Replacements in a minibinder against the ribonuclease P protein component

The surface covered by this binder, on the ribonuclease P protein component of Maridesulfovibrio salexigens, consists of exposed hydrophobic strands, flanked by a helix bearing acidic residues and by a rim rich in lysine and arginine.

Target sequence: MSRLSWKKEHKLLRKPEFDLCYEQGKKLFTKSFILFVLCHGSGPSGVRLGLTVSRKKGPAVVRNRIKRVLRSYFRINQEIFQVRADIIIVPKRALDGKTITYALAEKELLPMVGKINKLSCGGE

Starting minibinder, 84 residues: MSEELRRIVESLEDEEWVIALAYSAGLSLREQIAEGVSVEEIFELVLRWLRRQMPSLESSDGEIFPEYTEEEIALAIARQIARQ

This is the structural model for those sequences.
């Protein structure tokens, strides 16, 4: 396991967990992303991130840049989430994967943190 | 369906976020579209589903999909579901 890998505890790893999040998760939209957010409860357990980045976004280096920026955002910002949730992020066509930066991710995702923290977890 | 609408929908249905929404809709609507329903029937179900899923975004960024209507998005989703 590489030291550059982000922690397993913050990774949404299994197909049933992905499927449940896709089916039941709240859909949040930004300019560059769609987020599927399934809240499990309040508390310090943190957020697990799933990423769906199509091969159509470009070659592996471009797709890996998108993934690295998004993982970095969630790794750095775990403590500002006040819920335990699974989040799937899917880049939209408009996102230029060659030029994505942490600043772009922060600009679009910080307002979503506020919305996610307001979700009613454990109920409808 | 107009040629402009067809071009828009054909381009849109290949977007990864549309494919992801189609996967979500397909799981959510699986009993209503279990067998033999037409794309038009799937479209009506998806349009209602989509309207329930899209809360008003009052973020500083404005409209979520300024270049597409809900109907265009729903039709692209329905066509994706019908292929599967």

The binder's second helix lay across this surface, supported by its first and third helices and nearby loops. Each trial applied script-chosen replacements to the parent sequence, the best design up to that point. Every structure, gain, loss and neutral result here is a computational estimate, not a measurement.

The first trial changed binder Glu15 to Ala, Ala20 to Met and Leu27 to His. On the target, Glu15 had formed a salt bridge with Arg93, Ala20 had rested against Phe36 and Val90, and Leu27 against Asp19 and Glu23. The variant came out far behind in the prediction and could not be placed reliably. Lost charge pairing and crowding by methionine were both plausible causes.

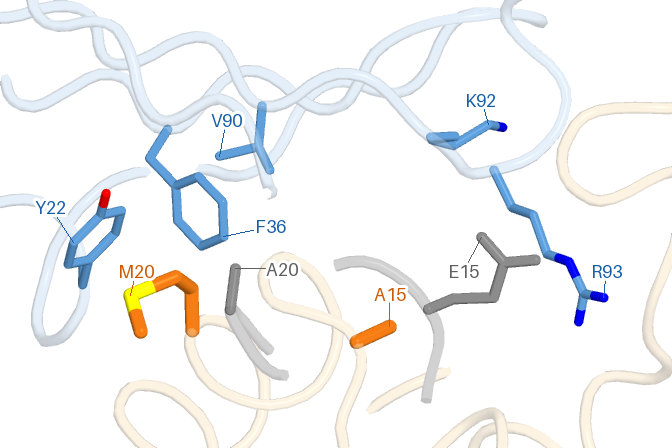
Ala20 to Met and Glu15 to Ala near target Phe36, Val90 and Arg93, with old side chains gray, new ones orange and target residues blue. In every panel, a dashed line is a polar contact in that particular model; the text counts only contacts that most of the models share.

The second trial changed Asp14 to Gly, Leu57 to Asp and Ile64 to Val. Asp14 had grazed target Lys56, while the others touched Phe29, Ile64 also hydrogen bonding through its backbone to Lys92. The modelled interface was essentially unchanged, and the parent sequence stayed. Valine preserved isoleucine's contacts, and a backbone hydrogen bond from Gly14 to target Lys56 may have offset the contact lost at position 57.

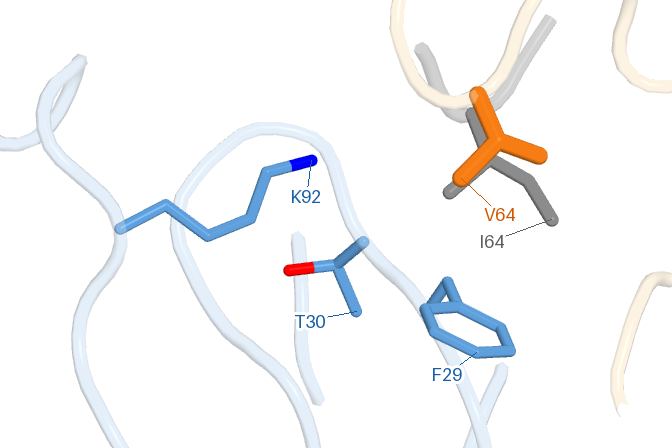
Ile64 to Val beside target Phe29, Thr30 and Lys92.

Next came Glu15 to Gln, Ser28 to Thr and Arg30 to Glu. Glu15 and Arg30 had paired with target Arg93 and Glu23 respectively, and Ser28 had hydrogen bonded to the Glu23 backbone. The modelled interface deteriorated. Threonine kept that bond and glutamine still touched Arg93, but both salt bridges disappeared, which probably explained the loss.

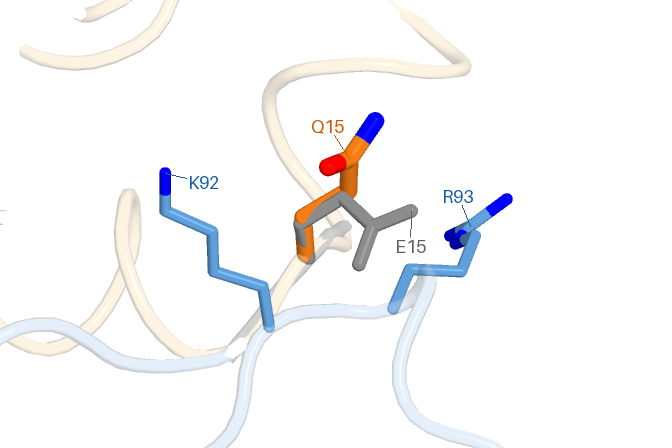
Glu15 to Gln beside target Lys92 and Arg93.

The fourth trial combined Glu15 to Pro, Glu16 to Asp and Leu21 to Ile. Glu15 had engaged target Arg93, Glu16 had touched Ser54 and Val90, and Leu21 had covered Ile34 and Phe36. This design fell far behind in the prediction. The Arg93 salt bridge vanished, Asp16 hydrogen bonded to Ser54 but left Val90, Ile21 reached only Phe36, and binder Trp17 lost target Lys92. The shorter or differently branched side chains apparently covered the strands less well.

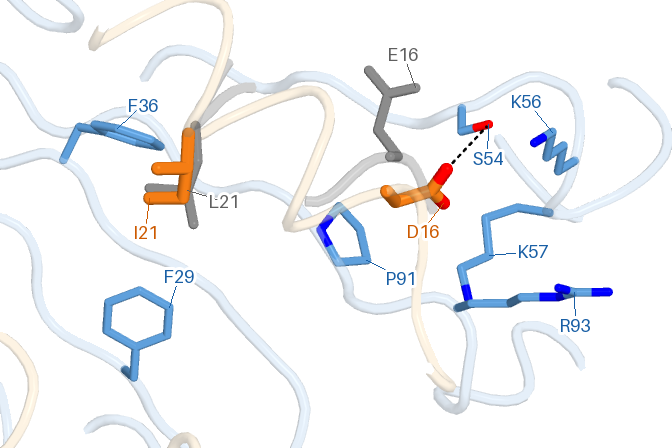
Glu16 to Asp and Leu21 to Ile near target Phe36 and Ser54.

In the fifth trial, Trp17 to Ser joined Leu57 to Asp and Ile64 to Val. Trp17 had lain against target Ile34 and Lys92, the others against Phe29. The modelled interface deteriorated sharply, leaving no dependable placement. Since the second trial had tolerated the latter two replacements, losing tryptophan seemed costly in this particular combination.

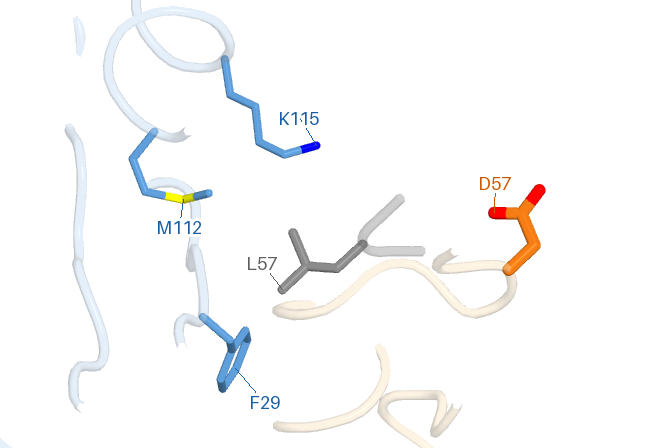
Leu57 to Asp, overlaid on the parent pose, near target Phe29, Met112 and Lys115.

The sixth trial changed Trp17 to Met, Tyr23 to Asp and Met54 to Trp. Trp17 had covered target Ile34 and Lys92, Tyr23 had hydrogen bonded to Lys15 and Asp19 while leaning on Tyr22, and Met54 had brushed Phe29. The prediction put the variant far behind. Its position was uncertain, although an aspartate facing target Asp19 might have been repelled.

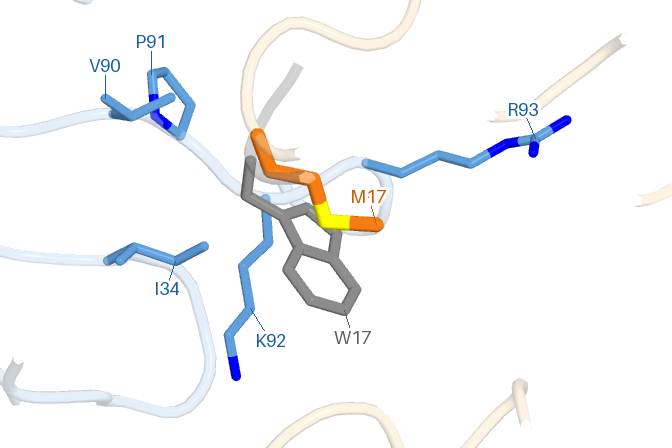
Trp17 to Met near target Ile34, Val90 and Lys92.

Asp14 to Glu, Tyr23 to Arg and Leu57 to Asp followed, at positions that had grazed target Lys56, bonded to Lys15 and Asp19, and touched Phe29, respectively. The prediction came out about level, and the parent sequence was retained. Glu14 still only grazed Lys56, and Asp57 lost Phe29. Arg23 kept the Tyr22 contact and formed a salt bridge with Asp19, a gain perhaps cancelled by the nearby positive charge of target Lys15.

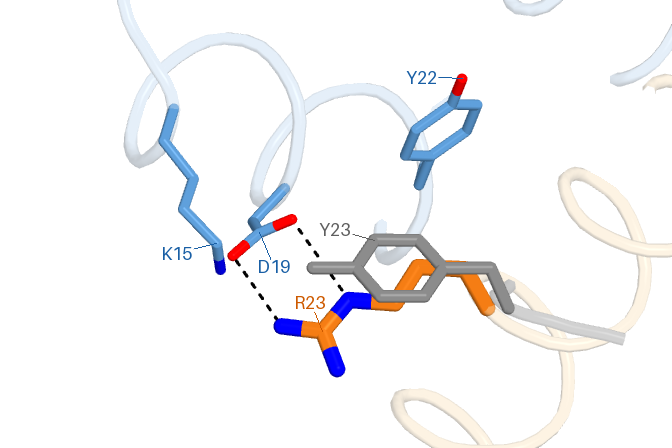
Tyr23 to Arg beside target Lys15, Asp19 and Tyr22.

The eighth trial changed Glu15 to Tyr, Trp17 to Lys and Glu58 to Tyr. Glu15 had paired with target Arg93, Trp17 had touched Ile34 and Lys92, and Glu58 had scarcely reached Lys115. The modelled interface deteriorated greatly, with no convincing arrangement. Removing acids and adding lysine probably suited the basic rim poorly.

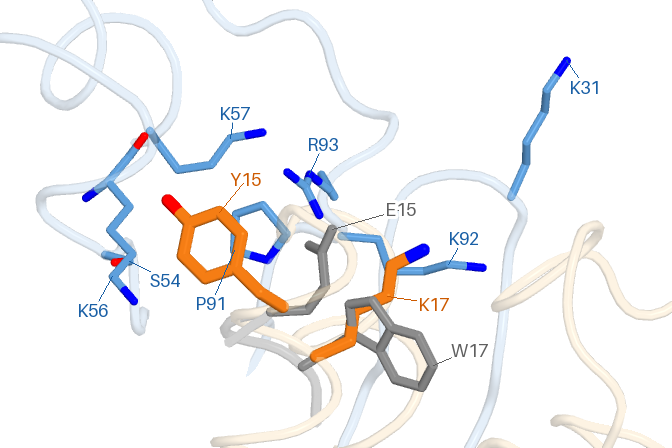
Glu15 to Tyr and Trp17 to Lys, overlaid on the parent pose, near target Lys92 and Arg93.

The ninth trial made Tyr23 to Leu, Leu27 to Ala and Arg30 to Met, replacing residues that together contacted target Lys15, Asp19, Tyr22 and Glu23. It came out behind in the prediction. Leu23 still touched Tyr22 and Ala27 touched Glu23, but the tyrosine's hydrogen bonds, the arginine's salt bridge and binder Ser28's hydrogen bond were gone. Nonpolar side chains seemed poor partners for this charged helix.

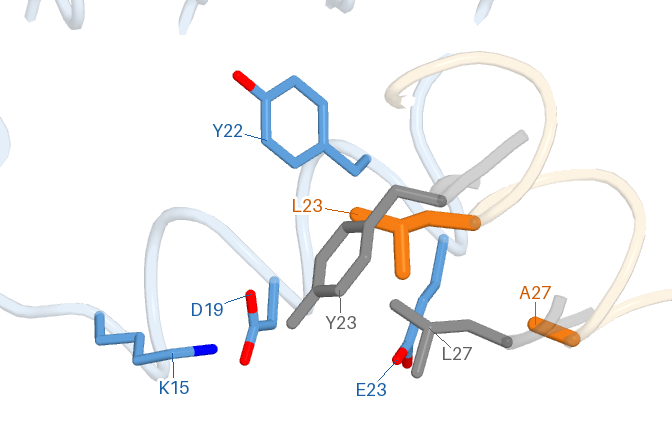
Tyr23 to Leu and Leu27 to Ala near target Asp19, Tyr22 and Glu23.

The tenth trial changed Tyr23 to Phe, Leu27 to Val and Leu57 to Arg. The first two had flanked target Asp19, and Leu57 had touched Phe29. The modelled interface deteriorated. The binder shifted, Val27 lost Asp19, Arg57 left Phe29, and binder Ser28 and Arg30 lost their bonds to target Glu23. Phe23 still lay against the helix, but lacked the hydroxyl that may have helped align it.

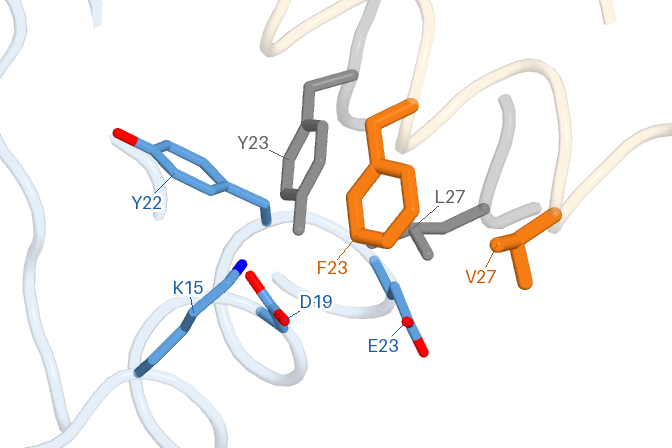
Tyr23 to Phe and Leu27 to Val near target Asp19, Tyr22 and Glu23.

Then came Asp14 to Gly, Ser28 to Glu and Ile64 to Val. Asp14 had grazed target Lys56, Ser28 had bonded to the Glu23 backbone, and Ile64 had contacted Phe29 and Lys92. The variant finished behind in the prediction. Gly14 and Val64 behaved as in the second trial, so suspicion fell on Glu28, which lost the hydrogen bond and brought negative charge near target Glu23.

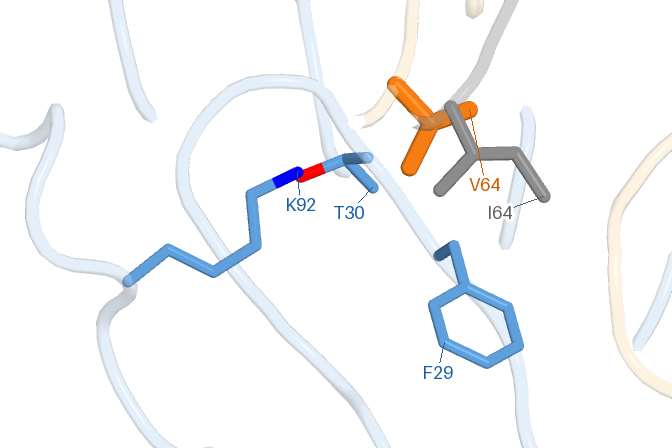
Ile64 to Val with target Phe29, Thr30 and Lys92.

The twelfth trial changed Ser11 to Glu, Ser24 to Lys and Arg30 to His. Ser11 had hydrogen bonded to target Arg93, Ser24 to Lys27 and the Tyr22 backbone, and Arg30 had paired with Glu23. The modelled interface deteriorated severely, and no reliable pose emerged. Lys24 may have been too long, and repelled by target Lys27.

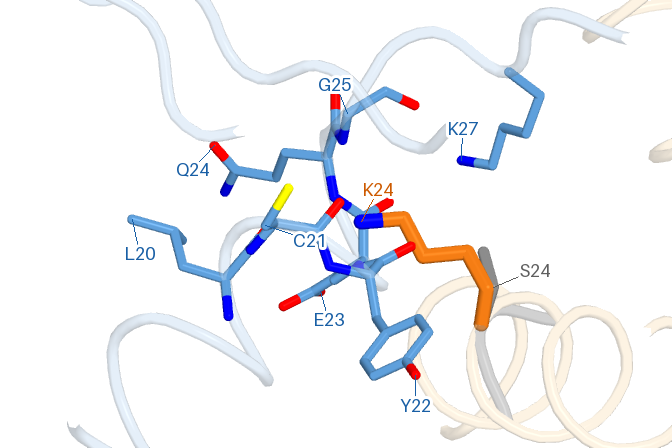
Ser24 to Lys, overlaid on the parent pose, near target Tyr22, Glu23 and Lys27.

The thirteenth trial combined Trp17 to Arg, Ser28 to Lys and Gln53 to Asp. Trp17 had touched target Ile34 and Lys92, while Ser28 and Gln53 had hydrogen bonded to Glu23 and Lys27 respectively. It came out far behind in the prediction. Without a trustworthy placement, repulsion between Arg17 and target Lys92 remained only a possibility.

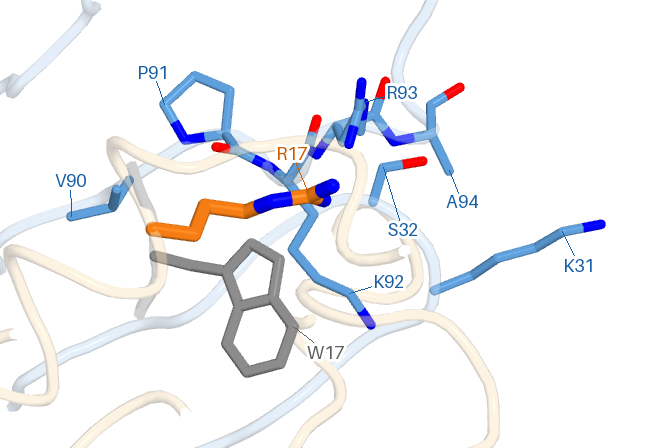
Trp17 to Arg, overlaid on the parent pose, near target Lys31, Lys92 and Arg93.

The fourteenth trial changed Asp14 to Glu, Glu16 to Gln and Trp17 to Ser. Asp14 had grazed target Lys56, Glu16 had touched Ser54 and Val90, and Trp17 had covered Ile34 and Lys92. The modelled interface improved, and this became the parent sequence. Glu14 formed a salt bridge with Lys56, Gln16 hydrogen bonded to the target backbone at Thr52 and Ser54, and Ser17 kept tryptophan's partners. An amide can donate hydrogen bonds that a carboxylate cannot, which may have helped, but no replacement was isolated.

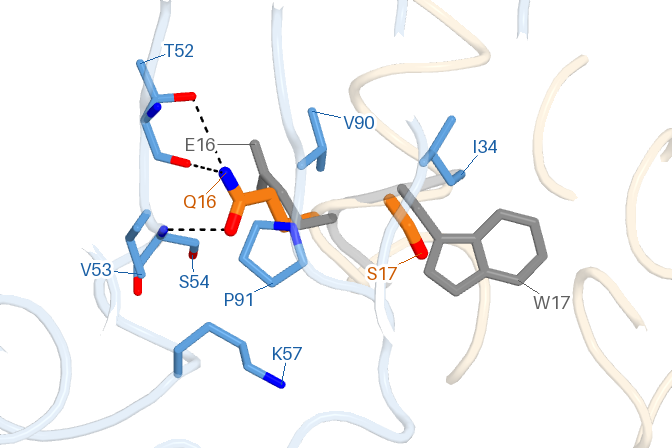
Glu16 to Gln and Trp17 to Ser near target Ile34, Thr52, Ser54 and Val90.

The fifteenth trial made Pro55 to Ala, Leu57 to Ser and Ile64 to Val. In this parent, neither Pro55 nor Leu57 contacted the target consistently, while Ile64 met Phe29 and Lys92. The variant came out ahead in the prediction, and all three replacements were carried forward. Ser57 touched target Phe29, Val64 kept isoleucine's contacts, and binder Ser56 gained a backbone hydrogen bond to target Lys26. Removing proline perhaps let the end of the third helix settle closer.

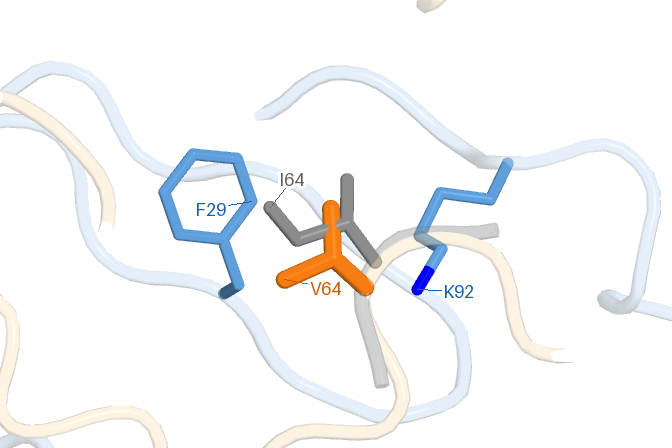
Ile64 to Val beside target Phe29 and Lys92.

The sixteenth trial changed Leu12 to Met, Leu27 to Val and Phe65 to Asn. Leu12 had brushed target Arg93, Leu27 had spanned Asp19 and Glu23, and Phe65 now rested on Lys92. The modelled interface deteriorated steeply. Reduced packing may have contributed, but there was no dependable pose to confirm it.

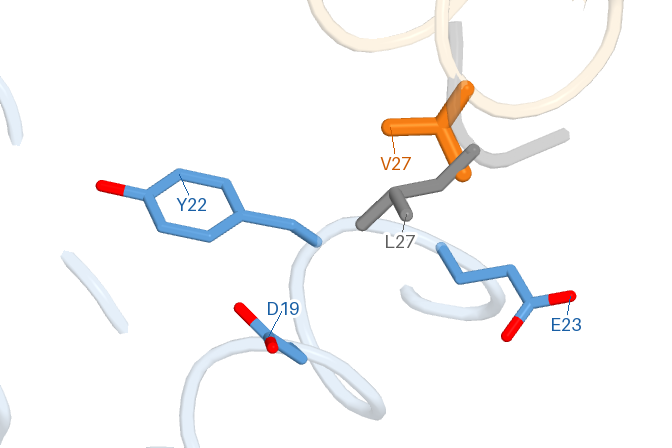
Leu27 to Val, overlaid on the parent pose, near target Asp19, Tyr22 and Glu23.

The seventeenth trial changed Leu21 to Tyr, Ser57 to Glu and Phe65 to Gln. Leu21 had covered target Ile34 and Phe36, Ser57 had touched Phe29, and Phe65 had met Lys92. The prediction left it far behind, with its placement unresolved. Tyrosine may have been too bulky against the strands.

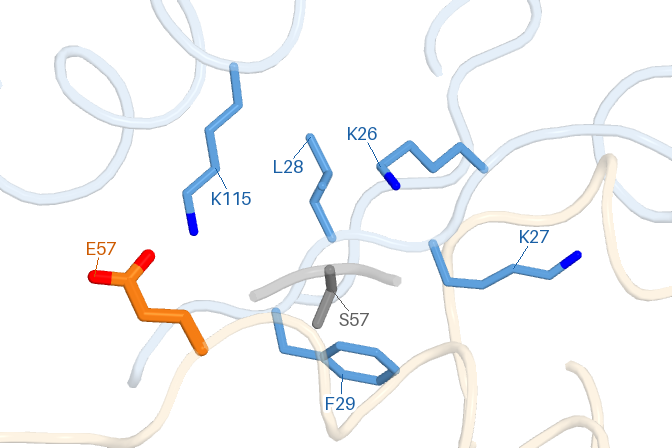
Ser57 to Glu, overlaid on the parent pose, near target Lys26, Phe29 and Lys115.

The best design came from the fifteenth trial, carrying Glu14, Gln16, Ser17, Ala55, Ser57 and Val64. It came out far ahead of the start in the prediction, with a confidently modelled interface.

Final sequence: MSEELRRIVESLEEEQSVIALAYSAGLSLREQIAEGVSVEEIFELVLRWLRRQMASSESSDGEVFPEYTEEEIALAIARQIARQ

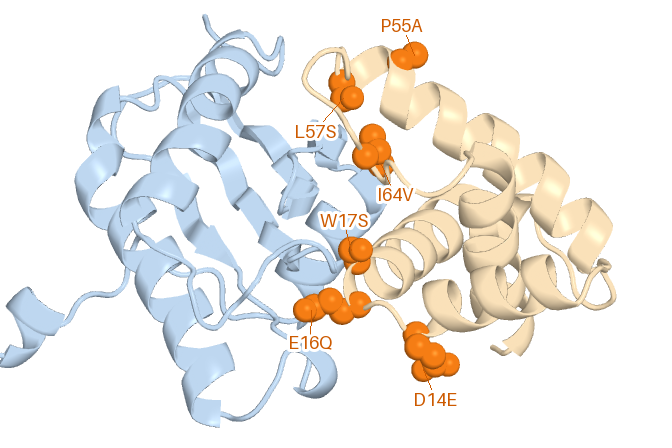
The final complex, with the target pale blue, the binder pale orange and side chains differing from the start as orange spheres.

Against this target, the predictions favor a binder helix with small Ala20 and aliphatic Leu21 over target Ile34, Phe36 and Val90, and Gln16 reaching the backbone near Thr52. Along the target's charged helix, they favor hydrogen bonding from binder Tyr23, Ser24 and Ser28, packing from Leu27, and a positive Arg30 opposite target Glu23. At the basic rim, they favor acidic binder Glu14 and Glu15 facing target Lys56 and Arg93, with binder Val64 and Phe65 covering target Phe29 and Lys92. Position 17 can be small, given suitable accompanying residues. Because replacements came in groups, the cautions are inferences: avoid bulk at binder positions 20, 21 and 24, positive charge at 17, acids at 23, 28 and 30, shortening Leu27, and giving up the salt bridges of Glu15 and Arg30.